# A Nanobody on the Nucleic-Acid Face of a Cold Shock Protein

The target is a cold shock family protein from Pseudomonadota, possibly one domain of a longer chain. Proteins of this family typically bind single-stranded nucleic acids through exposed aromatic and basic residues.

Target sequence: MTLGQSASHDYESPLRAAERQGRMAMPNGTVKWFNTTKGYGFIAPEGGGKDVFVHISAVEQAGLTGLSDDQKVTFDLIEGRDGRQMAGNLKPE

The binder is a nanobody, a single antibody domain that reaches its target mainly through three loops, CDR1, CDR2 and CDR3. Its residues are numbered sequentially along the chain, not by an antibody scheme.

Starting nanobody: QVQLQESGGGLVQAGESLRLSCAASGGTSSIIFMGWFRQAPGKEREFVASILVDLGVTYAMDFVKGRFTISRDNSKNTLYLQMNSLKPEDTAVYYCAALVLRPGSSGAEEQLYWGQGTQVTVSS

The predicted pose of the binder on its target:
Amino acid sequence: MTLGQSASHDYESPLRAAERQGRMAMPNGTVKWFNTTKGYGFIAPEGGGKDVFVHISAVEQAGLTGLSDDQKVTFDLIEGRDGRQMAGNLKPE
Amino acid sequence: QVQLQESGGGLVQAGESLRLSCAASGGTSSIIFMGWFRQAPGKEREFVASILVDLGVTYAMDFVKGRFTISRDNSKNTLYLQMNSLKPEDTAVYYCAALVLRPGSSGAEEQLYWGQGTQVTVSS
Repeated sequence: MTLGQSASHDYESPLRAAERQGRMAMPNGTVKWFNTTKGYGFIAPEGGGKDVFVHISAVEQAGLTGLSDDQKVTFDLIEGRDGRQMAGNLKPE
Repeated sequence: QVQLQESGGGLVQAGESLRLSCAASGGTSSIIFMGWFRQAPGKEREFVASILVDLGVTYAMDFVKGRFTISRDNSKNTLYLQMNSLKPEDTAVYYCAALVLRPGSSGAEEQLYWGQGTQVTVSS
């Protein structure tokens, strides 16, 4: 059993706003930390760059109850207003 | 600095409803999500529900799903928590929170701001 690989294979990205804004590239990353008590965490993208915010809703939509430190994932990179980035369509590797 | 002001708490009977409000001011364009937390006597503060500001995506913990609904008035930077079917176990100080992430910065530079809290007491 692995955390998180439950229902999302080949499924269209679940974040409604991401669909309206178009798809982003799907980088790989490693979970830096995720805190279920706070409802968010950060993913370090493979190859460097800024850590990417991940909200608990994206984790739930991936069929996961949380993320572990150092867990490998793939995700859509979604940009909001003012250039802020966040993760969507999360999949464990 | 983001400032948060909660209102709407009070004393109610089990089964009744309350609506909490949280008005946000100061630096509000940098808020990435807002949420509600609660702290019952003798317990740690716990996450209840949140909303992503730009995307409007909501999340609520299982212990309140179906009873509490989070929403936000984007034009007023005001967060709401509609609490229905209240139980004595919901008695707590409820805190509004806002997460600021500077535009273009890494997530390591996030800051979580808190309101002063509003008491909700549910008697049986």

The site on the target is mostly β-strand. Y40, F42, F53 and H55 give it an aromatic surface, with M86 beside them. Basic residues surround this patch: K32, K38 and K50 towards one side, R81 and R84 towards another. I56, S57 and E60 form a further edge. In the starting complex, the nanobody's F33 and L99 lay on the aromatic patch, D54 paired with the target's R81, and Y59 covered the I56–E60 edge.

Structures and effects alike are computed, not measured: each effect comes from comparing how a structure prediction model scored the two interfaces. Each mutant was compared with the parent, meaning the best design up to that point.

## The CDR2 base and the CDR3 tip

The first mutant combined S50H in CDR2 with G104R in CDR3. For S50H/G104R, predicted binding to the target was lower, and the parent was kept. In the parent, the binder's S50 hydrogen-bonded to the target's H55, while the backbone of G104 hydrogen-bonded to K50. The model settled on no reliable placement for the mutant, so the fate of these contacts is unknown. Arginine brings a positive charge towards the target's lysine, a plausible drawback, but the two mutations were not separated.

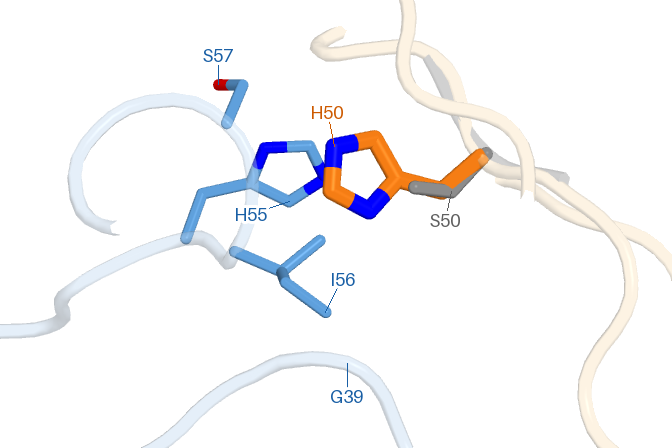
S50H laid onto the parent's pose, with the old side chain in gray, the new one in orange and target residues G39, H55, I56 and S57 in blue. Here and below, any dashes link polar atoms that lie close in one sampled model; the text goes by what most predictions agree on, which may be fewer bonds.

The next mutant carried S106T, also in CDR3. In summary, S106T and predicted binding to the target: no clear direction, so the parent stayed. S106 made only slight contact with the target's K50 and D51. Threonine keeps the hydroxyl and adds one methyl group, a small change that may explain the small effect, although the mutant's own contacts were not resolved.

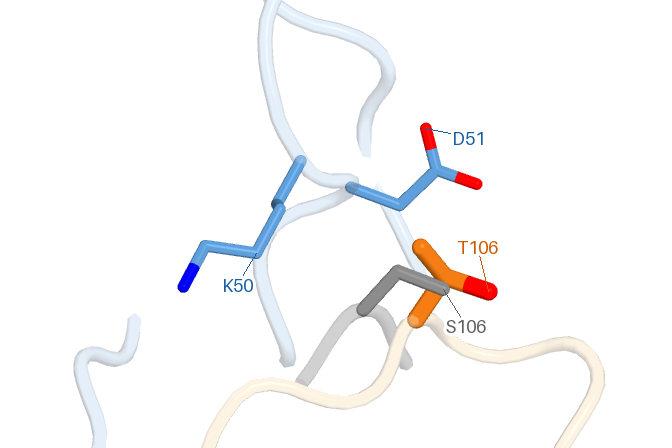
S106T near target residues K50 and D51.

S105V changed the neighboring CDR3 residue. Checked in silico, S105V looked like a binder downgrade, and it was not carried forward. The parent's S105 just reached the target's K50. Valine replaces a small polar side chain with an apolar one, which probably suits a spot beside a charged lysine less well. The mutant's pose was too uncertain to test that reading.

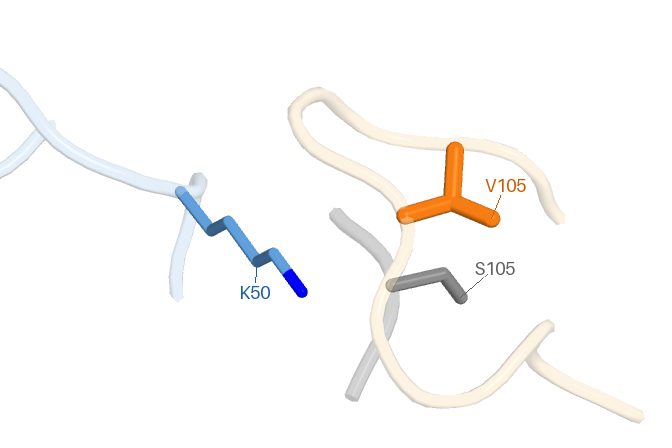
S105V laid onto the parent's pose, near target residue K50.

Y59W in CDR2 was then paired with L99I in CDR3. Under Y59W/L99I, the predicted affinity of this binder moved downward, so the parent remained in place. Y59 had rested on the target's I56, S57 and E60, and L99 on Y40 and F53. Tryptophan is larger than tyrosine and may have fitted poorly, but with both residues changed and no dependable pose, neither mutation can be singled out.

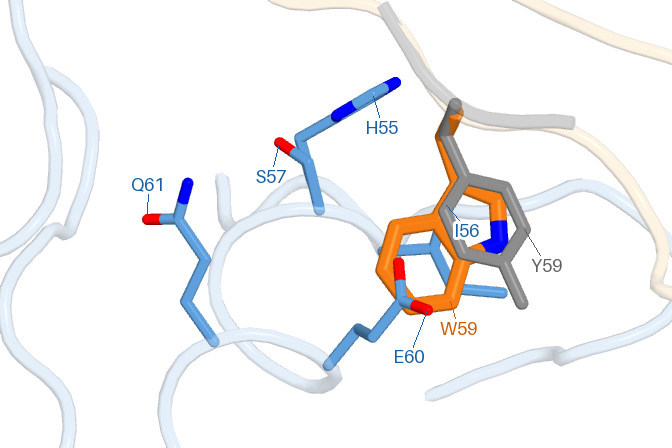
Y59W laid onto the parent's pose, beside target residues H55, I56, S57, E60 and Q61.

## The aromatic patch and its charged rim

F33L altered the CDR1 residue lying over the aromatic patch. In variant F33L, predicted affinity increased greatly relative to the running best, and the mutant became the new parent. F33 had packed against the target's Y40 and F53; L33 packed against Y40 and H55. Elsewhere, the backbone of the binder's S29 gained a hydrogen bond to R84. Leucine is smaller than phenylalanine but still apolar, which suggests that this position needs greasy contact more than an aromatic ring.

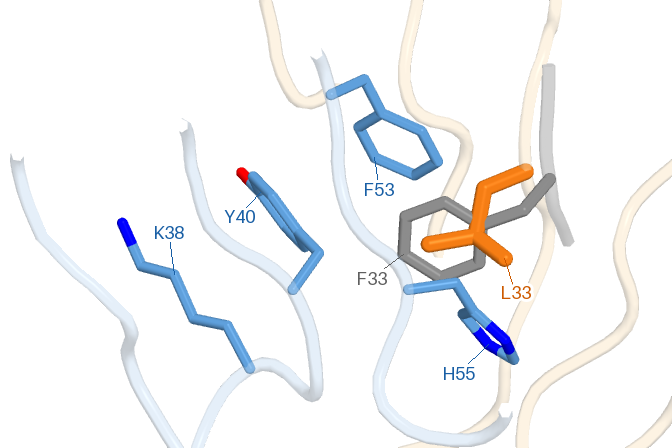
F33L over target residues K38, Y40, F53 and H55.

D54M in CDR2 came next, together with a second appearance of G104R. Introduced into the running best, D54M/G104R produced a large predicted loss in binding to the target, and the parent was retained. The side chain of D54 had hydrogen-bonded to the backbone of the target's R81 and lain against G80 and R81. Methionine has no negative charge to offer an arginine, which probably contributed. G104R may have done so too, and the mutant's pose was not resolved well enough to divide the blame.

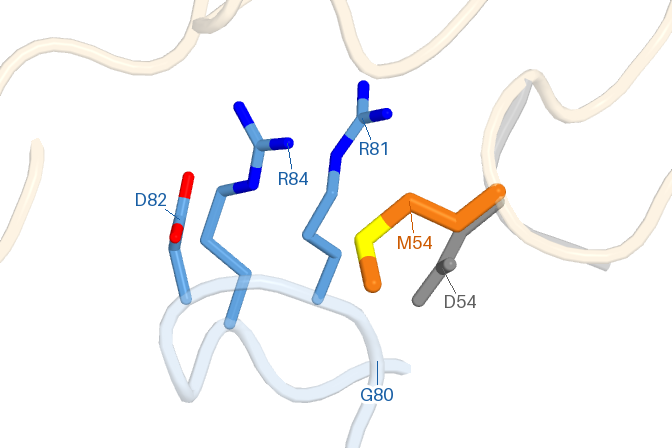
D54M laid onto the parent's pose, near target residues G80, R81, D82 and R84.

Two CDR3 mutations followed together, S106N and G107T. For S106N/G107T, predicted binding to the target was higher, and both were carried forward. The binder's S106 had packed on the target's K50 and D51, whereas N106 kept only a light touch on D51. At the next position, G107 had made marginal contact with F42 and D51, and T107 packed on D51. Threonine supplies a side chain that glycine lacks, a likely source of the new contact, though the gain belongs to the pair.

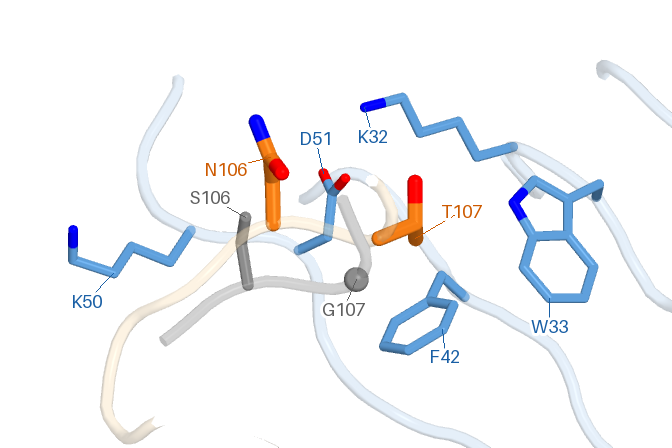
S106N and G107T near target residues K32, W33, F42, K50 and D51.

L33R returned to the CDR1 position over the aromatic patch. In summary, L33R and predicted binding to the target: sharply downward. The parent kept L33, which had been packing on the target's Y40 and H55. Arginine is long and charged, and probably gave up the apolar contact that leucine had provided. No trustworthy pose emerged to show where it went instead.

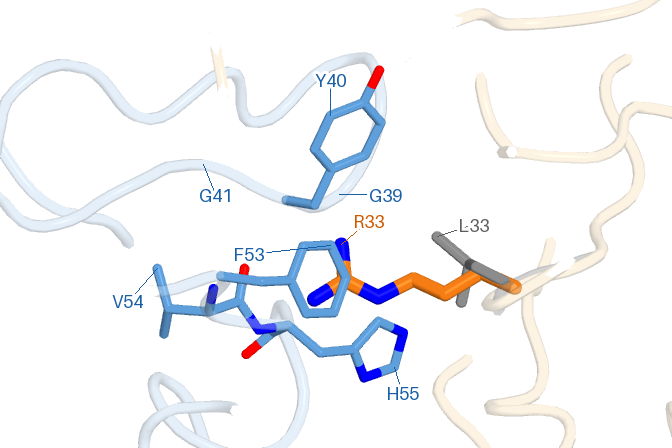
L33R laid onto the parent's pose, among target residues G39, Y40, G41, F53, V54 and H55.

## CDR1 and CDR2 between the arginines and M86

I31L in CDR1 was combined with L112A in CDR3. Checked in silico, I31L/L112A looked like a wash, and the parent was unchanged. I31 had only grazed the target's R84; in the mutant, the backbone of L31 hydrogen-bonded to it. L112 had touched Y40 lightly, and the smaller A112 held no lasting contact. The gain and the loss may have offset each other, but the pair cannot show this.

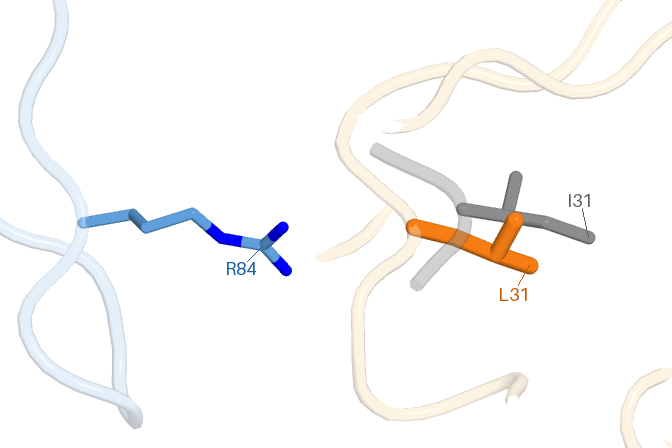
I31L near target residue R84.

L52I exchanged one apolar CDR2 side chain for another. Under L52I, the predicted affinity of this binder moved upward, and the mutant became the parent. L52 had packed on the target's F53, H55 and M86; I52 kept H55 and M86 but lost F53. Nearby, the binder's D54 gave up its hydrogen bond to the backbone of R81 and its packing there, and formed a salt bridge with R84. L55 also reached I78. Isoleucine is as apolar as leucine but differently branched, and these mixed changes do not clearly explain the gain.

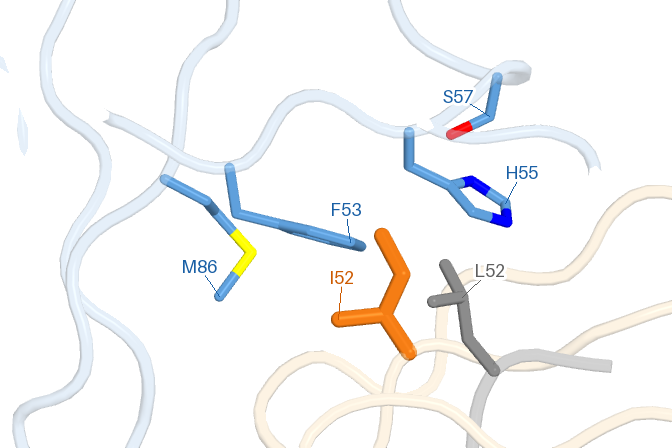
L52I near target residues F53, H55, S57 and M86.

Y59E and S105E placed two acidic residues in CDR2 and CDR3. In variant Y59E/S105E, predicted affinity decreased greatly relative to the running best, so neither mutation was kept. Y59 had packed on the target's I56 and E60, while S105 was in slight contact with K50. Glutamate at 59 swaps an aromatic ring for a negative charge near the acidic E60, a likely source of repulsion. The mutant's pose was unclear, and the share due to S105E is unknown.

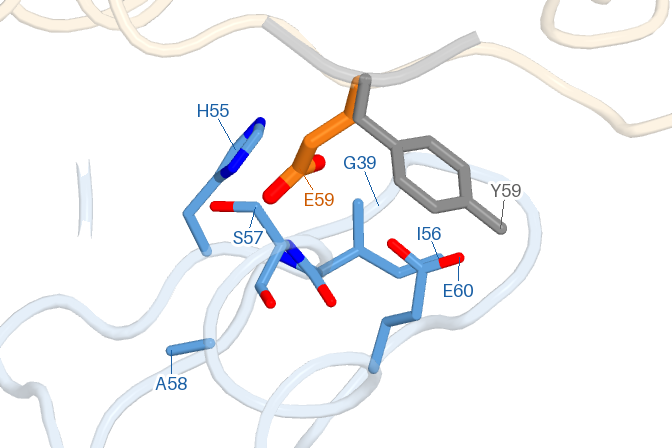
Y59E laid onto the parent's pose, beside target residues G39, H55, I56, S57, A58 and E60.

The following mutant joined S30D in CDR1 to L55I in CDR2. Introduced into the running best, S30D/L55I produced a predicted gain in binding to the target, and both mutations entered the parent. S30 had brushed against the target's R84, and D30 formed a salt bridge with it. L55 had packed on I78 and M86; I55 kept only M86. In CDR3, the backbone of A108 lost a hydrogen bond to D51. The new pairing of opposite charges is the likeliest benefit, though the mutations were not tested apart.

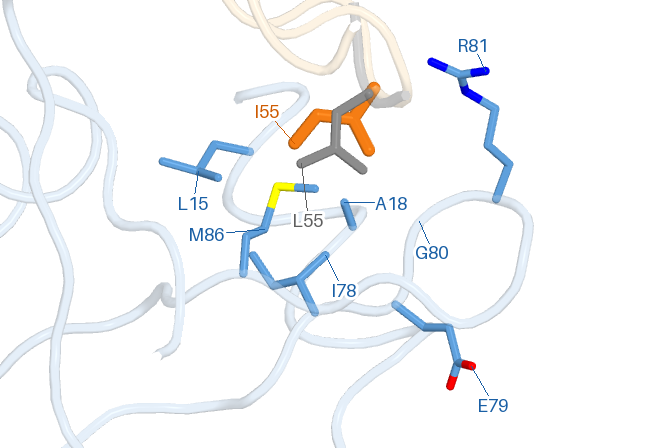
L55I near target residues L15, A18, I78, E79, G80, R81 and M86.

S29K changed the residue next to D30. For S29K, predicted binding to the target was steady, and the parent stood. S29 had only skimmed the target's R84. In the mutant, the backbone of K29 hydrogen-bonded to R81. Lysine carries the same charge as the arginines here, so its side chain probably had little to add.

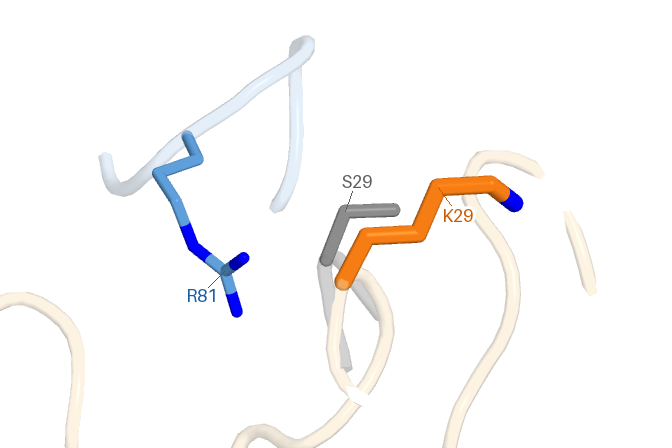
S29K near target residue R81.

V53S put a polar residue in CDR2. In summary, V53S and predicted binding to the target: downward, and V53 was retained. Both valine and serine made only slight contact with the target's R81. The neighboring D54 even gained a backbone hydrogen bond to R81 and packed on D82. The listed contacts therefore do not account for the loss.

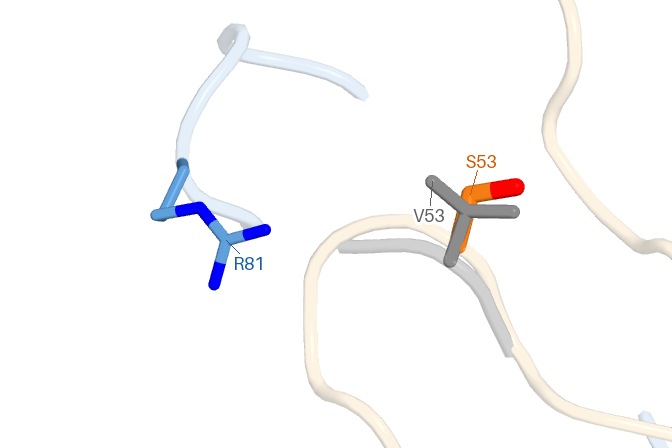
V53S near target residue R81.

## CDR3 beside K38, F42 and D51

E110V and L112E were introduced together in CDR3. Checked in silico, E110V/L112E looked like a wash, and the parent did not change. E110 had made faint contact with the target's F42, on which V110 then packed. L112 had rested on K38 and Y40; E112 formed a salt bridge with K38 and a hydrogen bond to Y40. Meanwhile, the binder's L99 lost its packing on F53. That loss may have offset the new contacts, but this remains an inference.

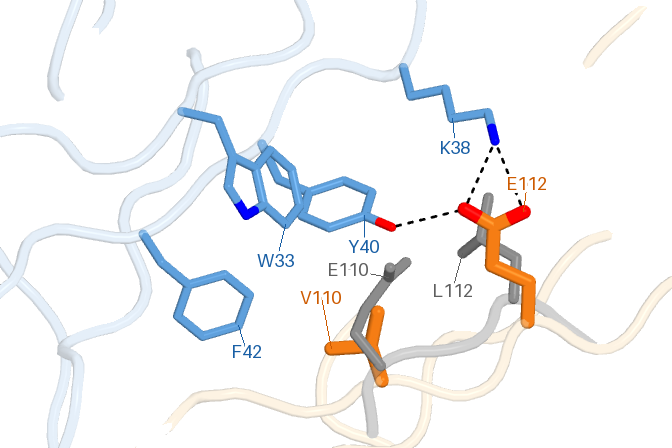
E110V and L112E near target residues W33, K38, Y40 and F42.

T107R replaced the threonine acquired earlier. Under T107R, the predicted affinity of this binder did not move, and T107 stayed. T107 had hydrogen-bonded to the target's K32 and D51 and packed on F42 and D51, while R107 only skirted F42 and D51. In partial exchange, N106 hydrogen-bonded to the backbone of D51, and the backbone of A108 to W33. These neighboring contacts may have compensated.

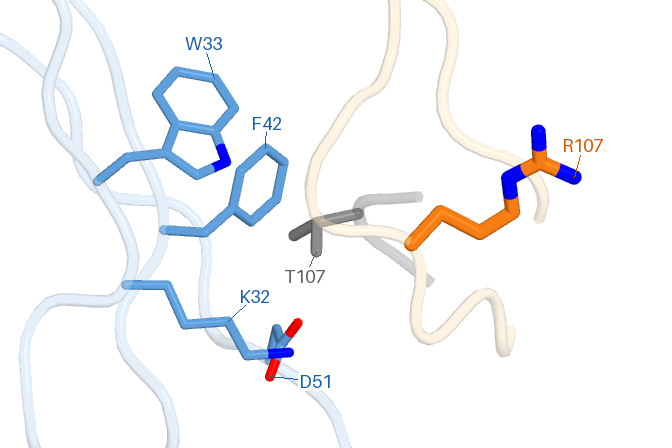
T107R near target residues K32, W33, F42 and D51.

Y59F removed only the hydroxyl group from Y59. In variant Y59F, predicted affinity matched that of the running best, so the parent was left as it was. Both side chains packed on the target's I56, S57 and E60. The ring, not the hydroxyl, therefore appears to matter here.

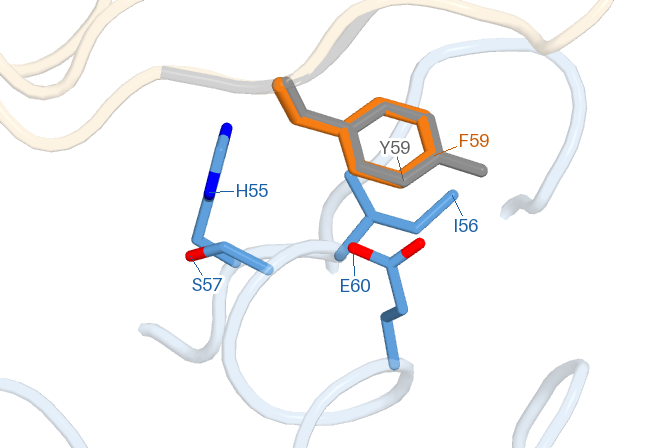
Y59F beside target residues H55, I56, S57 and E60.

G104N revisited the CDR3 glycine, this time alone. Introduced into the running best, G104N produced no net predicted change in binding to the target, and G104 was kept. Glycine and asparagine each made only slight contact with the target's K50. Asparagine is polar but uncharged, and this position seems to tolerate it.

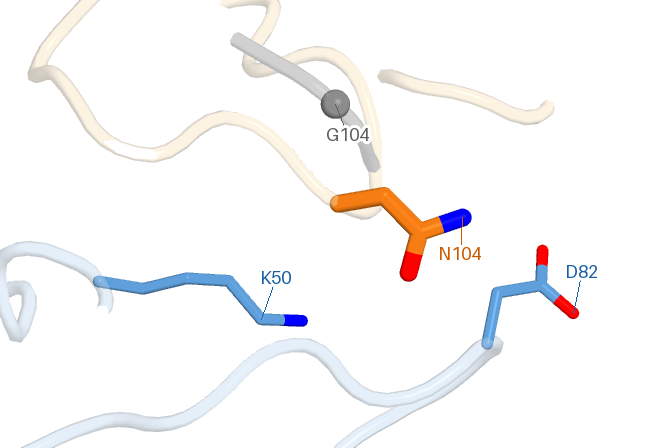
G104N near target residues K50 and D82.

## The final complex

The overall best was the S30D/L55I mutant, which also carried F33L, S106N, G107T and L52I. Its predicted binding was far better than that of the starting nanobody, and its modelled interface was confident.

Final nanobody: QVQLQESGGGLVQAGESLRLSCAASGGTSDIILMGWFRQAPGKEREFVASIIVDIGVTYAMDFVKGRFTISRDNSKNTLYLQMNSLKPEDTAVYYCAALVLRPGSNTAEEQLYWGQGTQVTVSS

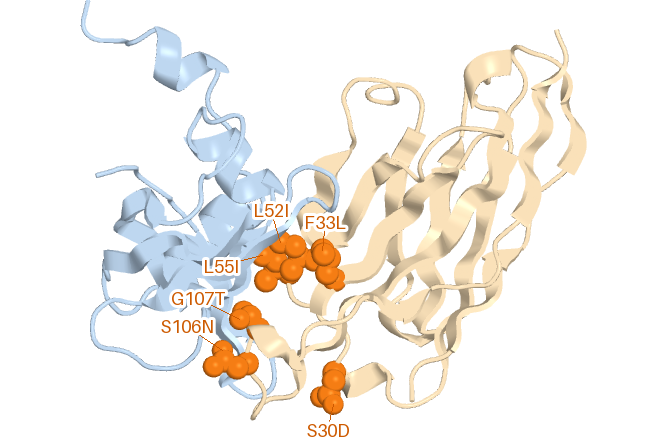
The whole final complex, with the target in pale blue, the binder in pale orange and the side chains that differ from the start as orange spheres.

## What this target wants from a binder

The predictions favor an apolar center. Over the target's Y40, F53 and H55, binder position 33 should be apolar and of moderate size: leucine was far better than phenylalanine, and arginine was strongly disfavored. L99 lies on the same patch, but its one replacement was never tested alone. Beside H55 and M86, isoleucine is favored at position 52. Isoleucine at 55 arrived with S30D, so its own value is unknown.

Around that center, the target's arginines call for acidic partners. D30 pairs with R84 and D54 with R81 in the final model. Losing D54 coincided with a large predicted drop, though G104R was present too. Position 53 favors valine over serine, for reasons the contacts leave open.

At the I56–E60 edge, position 59 wants an aromatic ring. Phenylalanine serves as well as tyrosine, whereas tryptophan and glutamate appeared only in weaker pairs, glutamate in much the weaker one.

Near K50, the CDR3 tip is best kept small and uncharged. Position 104 accepts glycine or asparagine, and arginine there is suspect because both mutants carrying it fell. Serine is preferred to valine at 105. Asparagine at 106 and threonine at 107 helped as a pair, but arginine at 107 did equally well, so that position looks permissive. Above all, the predictions advise against placing a charge on the aromatic patch or an acid beside E60.